The target is the SprT-like protein of Bacillus cereus: MDEQEIQRLVEEVSLQYFEMPFLHKAVFNNRLRTTGGRYLLKSHNIELNYRYYEVYGEEELVGIIKHELCHYHLHIAGRGYKHRDRDFRELLKKVDAPRFCKRMINEEKEKKIYKYECMECSLQYVRRRQINTKRYVCGKCKGKLKPISKTS

The starting design is a 90-residue minibinder: MSVEEFYRYLKEYFNRQLRYIEELVEEARRNGATRRARRRIKMLYRILLRNFRKQLEILRKLKLDYYREFKRIFGGKFRRARREYAEFVN

The binder's first two helices lie against a site near the target's N-terminus. There, a target helix presents charged Arg8, Glu11 and Glu12 beside nonpolar Leu15, and the following loop offers Glu19, Met20, Pro21, Leu23 and His24. All structures and outcomes here are computed, not measured. Each mutant is compared with its parent, the best design up to that point.

## Position 20

Does the Tyr20Arg mutant gain or lose affinity for the target? Neither; predicted affinity is conserved. Tyr20, in the binder's first helix, rests against target Arg8. Arginine keeps that contact but brings like charges together. Elsewhere, binder Glu23 gains a salt bridge to Arg8 while binder Arg40 loses one to target Glu12, so gains and losses may cancel. The starting design remains the parent.

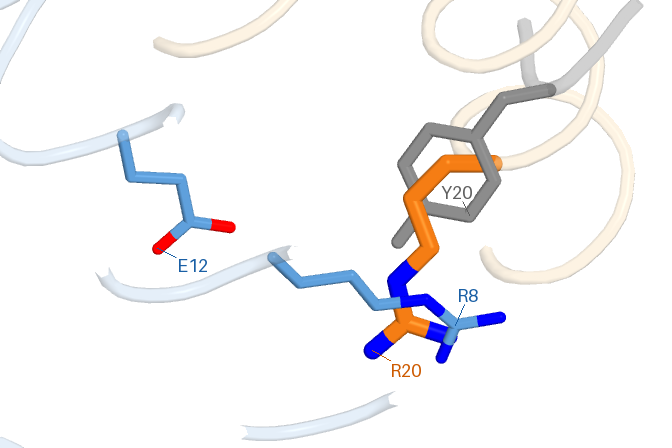
Tyr20Arg, with the old side chain in gray, the new one in orange, and target Arg8 and Glu12 in blue. These views use one predicted model apiece and draw its polar contacts as dashes; the text follows the consensus of the predictions, so the two can differ.

## Positions 10 and 51

How does Leu10Asp with Asn51Met look for binding? Very poor; predicted binding deteriorates sharply. In the parent, Leu10 only grazes target Pro21 and Leu23, while Asn51, in the second helix, touches target Leu15 and hydrogen-bonds to the backbone of Glu19. The mutant cannot be placed reliably on the target and is dropped. A charge in nonpolar surroundings or an oversized side chain at 51 could be responsible.

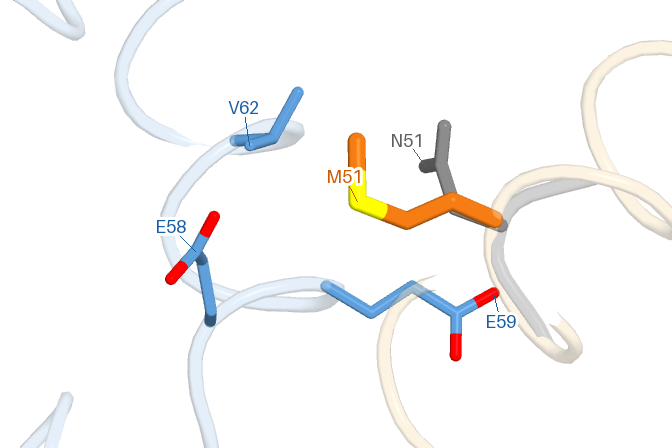
Asn51Met with target Glu58, Glu59 and Val62, the old binder overlaid on the new pose.

## Position 36

If Arg36Lys were made, would binding suffer? Yes, it is predicted to suffer slightly. Neither side chain at this second-helix position keeps a consistent contact with the target. The binder sits differently, but no local interaction explains the decline. Arg36 stays.

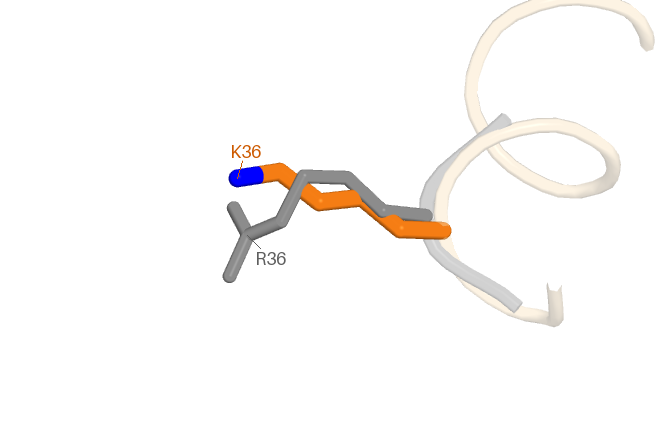
Arg36Lys, with the old binder overlaid on the new pose and no target residue near enough to draw.

## Position 9

Would Tyr9Lys compromise the binder's hold? Unlikely; the modelled hold tightens greatly. Tyrosine and lysine both lie against target Leu23 and His24 from the first helix, so the contacts alone do not explain the gain. Lysine's hydrocarbon stem may preserve the packing while its positive tip suits a site rich in glutamates. This mutant becomes the parent.

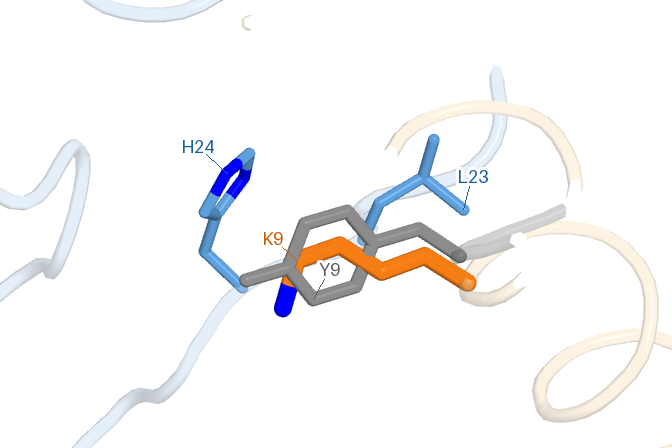
Tyr9Lys beside target Leu23 and His24.

## Positions 9 and 51

Is Lys9Glu with Asn51His enhancing, neutral or detrimental? Strongly detrimental to predicted affinity. No dependable bound arrangement emerges, so the new contacts are unknown. Glutamate reverses the charge beside target Leu23 and His24, and histidine puts a ring where asparagine meets the target backbone. Either could do the damage, and neither is kept.

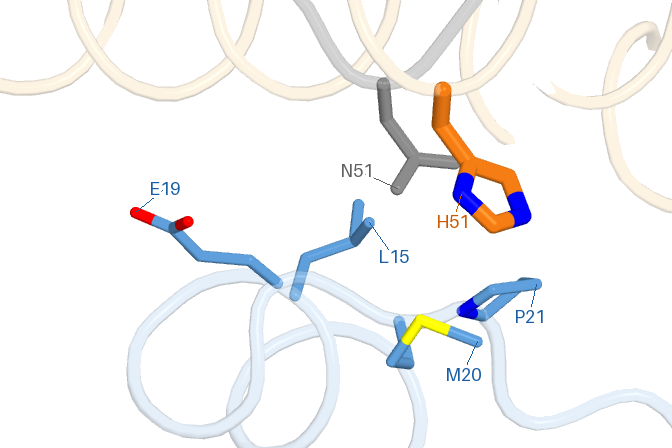
Asn51His with target Leu15, Glu19, Met20 and Pro21.

## Glutamine at position 9

Suppose Lys9Gln were present: would this be a poorer binder? Yes, a far poorer one in the prediction. Glutamine still touches target Leu23 but loses His24, and a new hydrogen bond from binder Gln17 to target Arg8 does not compensate. Since tyrosine reaches His24 and also trails lysine, the positive charge probably matters beyond that contact. Lys9 stays.

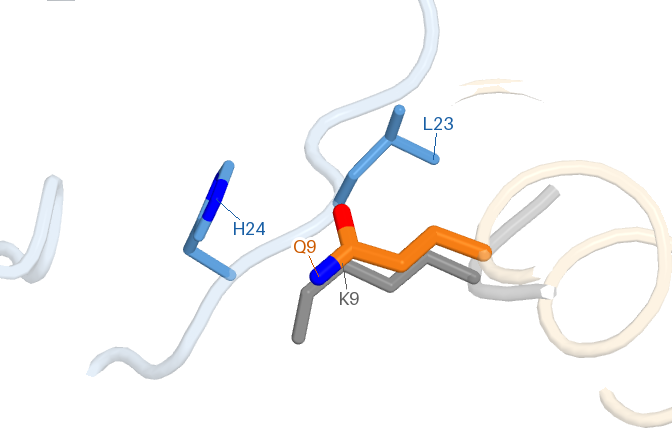
Lys9Gln beside target Leu23 and His24.

## Positions 9 and 54

Does combining Lys9Ile with Lys54Arg raise or lower affinity? It lowers predicted affinity by a wide margin. Isoleucine, like glutamine, is uncharged and touches target Leu23 without His24. In the second helix, Arg54 preserves lysine's salt bridge to target Glu19 and adds a hydrogen bond to its backbone. Position 9 is the likelier culprit, though this pair cannot prove it. The parent stands.

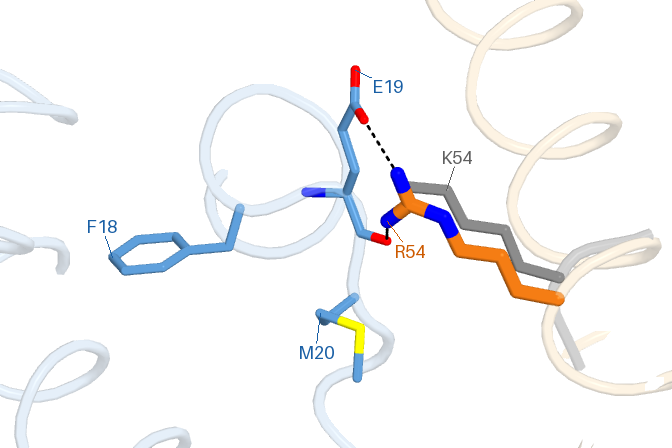
Lys54Arg with target Phe18, Glu19 and Met20.

## Position 17

How does Gln17Arg look for binding? A little unfavorable; computed binding slips slightly. This first-helix residue trades a hydrogen bond to target Glu11 for a salt bridge. Binder Arg16 already pairs with that glutamate, so another arginine may add little while crowding positive charges together. Gln17 is retained.

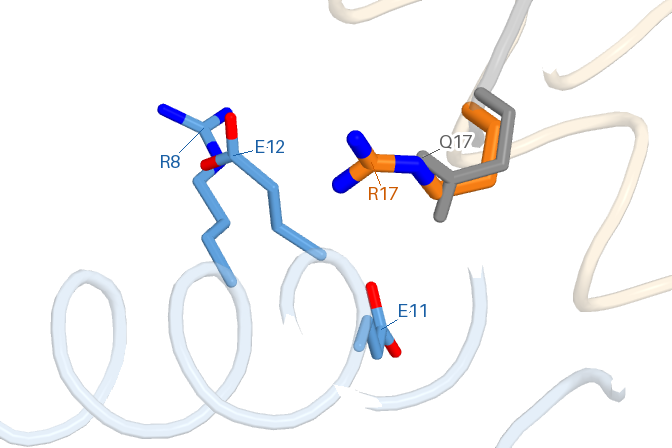
Gln17Arg with target Arg8, Glu11 and Glu12.

## Positions 13 and 54

If Tyr13Phe and Lys54Arg were made together, would binding suffer? No, it is predicted to improve. In the parent's first helix, Tyr13 rests on target Pro21 and Leu23; phenylalanine reaches Glu11 and Leu15 as well. Removing the hydroxyl may let the ring settle into this largely nonpolar patch. Arg54 maintains the salt bridge to target Glu19. This mutant alone cannot divide the credit, and both mutations pass into the new parent.

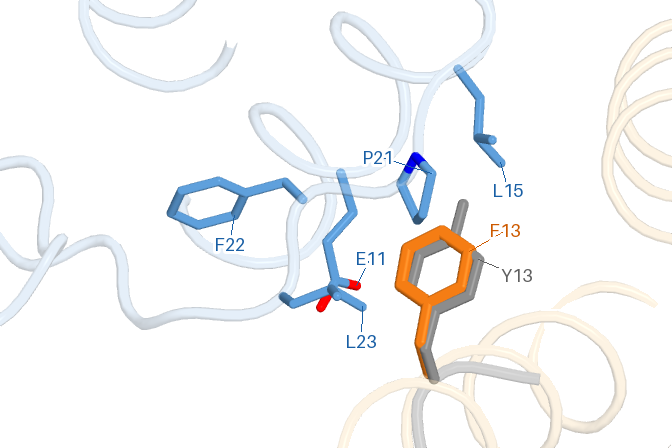
Tyr13Phe among target Glu11, Leu15, Pro21, Phe22 and Leu23.

## Positions 16 and 17

Would Arg16His with Gln17Leu loosen the hold? Unlikely; the modelled hold stays about the same. His16 replaces the salt bridge to target Glu11 with a hydrogen bond, while Leu17 gives up its hydrogen bond and only brushes Glu11 and Leu15. The polar contacts around Glu11 thus seem adaptable, although new contacts elsewhere, including binder Phe13 with target Phe22, may offset a loss. Neither mutation is adopted.

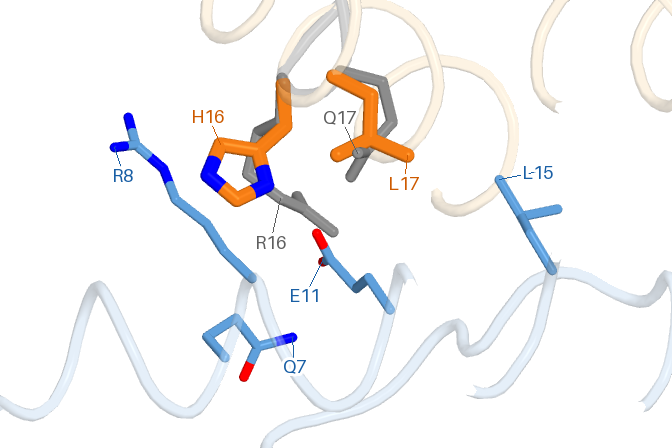
Arg16His and Gln17Leu with target Gln7, Arg8, Glu11 and Leu15, the old binder overlaid on the new pose.

## Positions 43 and 79

Does Met43Phe with Arg79Lys count as enhancing, neutral or detrimental? Neutral for predicted affinity. Met43, in the second helix, skims target Glu12 and Gln16, and phenylalanine sits more firmly against Gln16. Binder Ile47 loses its own contact with Gln16, however, so one contact may simply replace another. Position 79, in the third helix, has no lasting target partner in either form. The parent is unchanged.

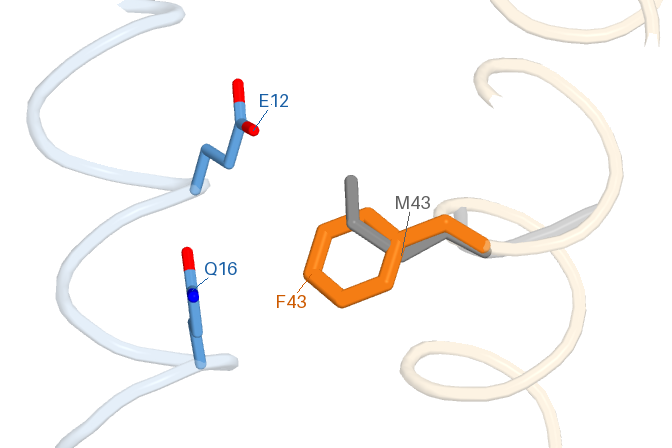
Met43Phe with target Glu12 and Gln16, the old binder overlaid on the new pose.

## Position 54

Suppose Arg54Lys were present: would the binder be poorer? No, it is predicted to be about as good. Lysine here hydrogen-bonds to the backbone of target Glu19 in place of arginine's salt bridge. Because this reversal keeps Phe13 and costs little or nothing, it points to Tyr13Phe as the source of the earlier paired gain. The parent keeps Arg54.

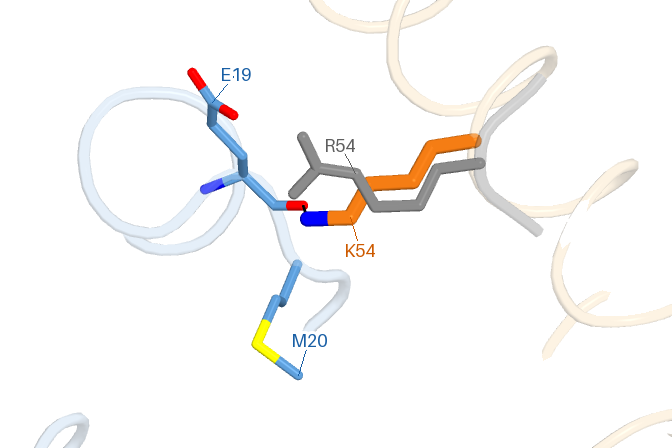
Arg54Lys beside target Glu19 and Met20.

## Position 40

Does the Arg40Asn mutant gain or lose affinity? It loses predicted affinity. Arg40 extends from the second helix to form a salt bridge with target Glu12, whereas short, neutral asparagine finds no stable partner. The bridge from binder Glu23 to target Arg8 also disappears, and new contacts between binder Arg36 and target Glu120 apparently do not make up the difference. Arg40 stays.

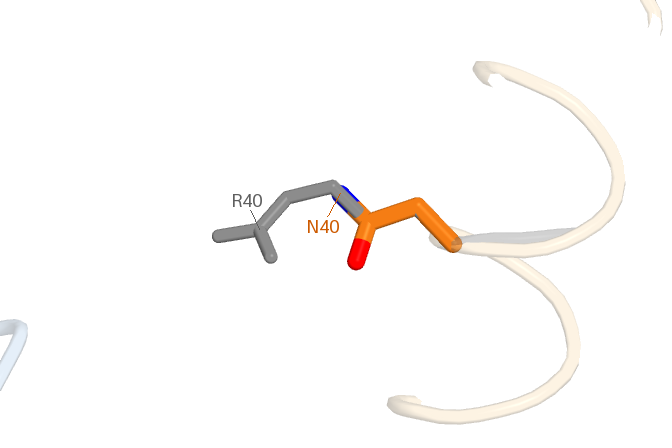
Arg40Asn, with the old binder overlaid on the new pose and no target residue near enough to draw.

## Position 13

What is the outlook for binding with Phe13His? Poor; predicted binding falls steeply. Histidine still touches target Leu15, Pro21 and Leu23 but loses Glu11. With so much of the packing intact, polarity is a plausible cause: histidine and tyrosine both carry polar groups that are costly to shield from water, and both appear to suit this patch less well than phenylalanine. Phe13 remains.

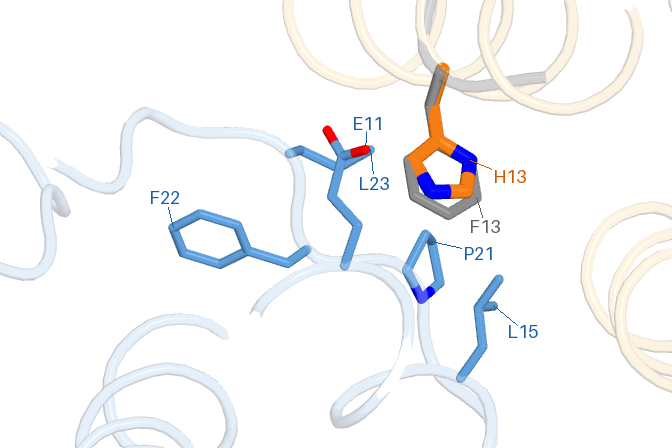
Phe13His among target Glu11, Leu15, Pro21, Phe22 and Leu23.

## Position 51

If Asn51Ser were made, would binding suffer? No, computed binding improves. Serine keeps the hydrogen bond to the backbone of target Glu19 while giving up contact with Leu15. Nearby, binder Arg50 gains packing against Glu19, and binder Gln55 against target Met20. A smaller residue may let the second helix nestle against the loop, which would also fit the poor showing of the pairs containing methionine or histidine here. This mutant becomes the parent.

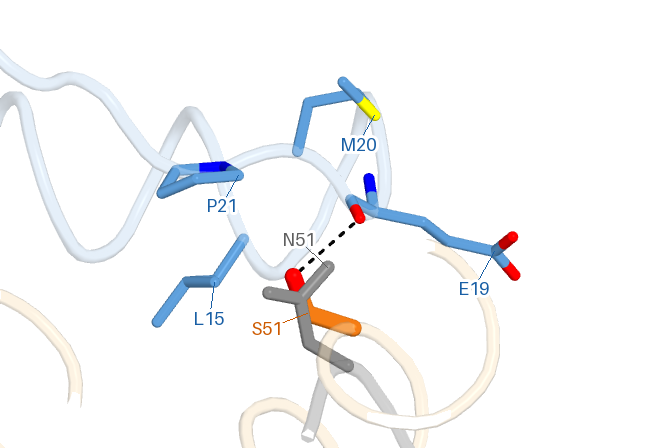
Asn51Ser with target Leu15, Glu19, Met20 and Pro21.

## Positions 18 and 51

Would Leu18Phe with Ser51Ala compromise the hold? Unlikely; it is expected to stay about the same. Position 18, in the first helix, engages the target neither before nor after. Ala51 lacks serine's hydrogen bond and only lightly meets target Leu15 and Glu19. Small size may therefore matter more than that bond, although the second mutation and new packing of binder Leu10 on target Pro21 cloud the comparison. The parent is kept.

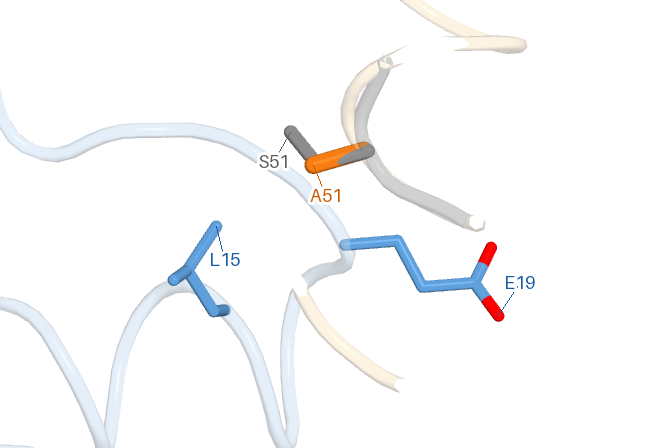
Ser51Ala with target Leu15 and Glu19, the old binder overlaid on the new pose.

## What the target favors

The best design overall carries Tyr9Lys, Tyr13Phe, Asn51Ser and Lys54Arg: MSVEEFYRKLKEFFNRQLRYIEELVEEARRNGATRRARRRIKMLYRILLRSFRRQLEILRKLKLDYYREFKRIFGGKFRRARREYAEFVN

It is predicted to bind far better than the starting design, and its interface is modelled with confidence.

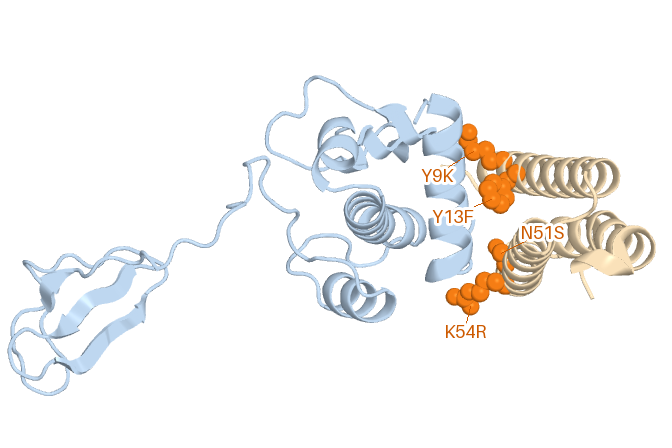
The final complex, with the target in pale blue, the binder in pale orange and the side chains that differ from the start as orange spheres.

The predictions favor lysine at binder position 9, lying along target Leu23 and His24, and a nonpolar aromatic ring at 13, covering Leu15, Pro21 and Leu23. They favor a small residue at 51 facing the backbone of target Glu19, with serine best supported, and a long, positive side chain at 40 to reach Glu12. Around these, binder Phe6, Ile47, Leu48 and Ile58 supply nonpolar packing, though their individual importance is untested.

There is more freedom at binder position 54, where lysine and arginine perform alike, and apparently at 16, 20 and 43. The predictions argue against uncharged or acidic replacements for Lys9, polar rings at 13, a short neutral residue at 40 and, less certainly, bulk at 51. An extra salt bridge, as at 17, is no guarantee of better predicted binding.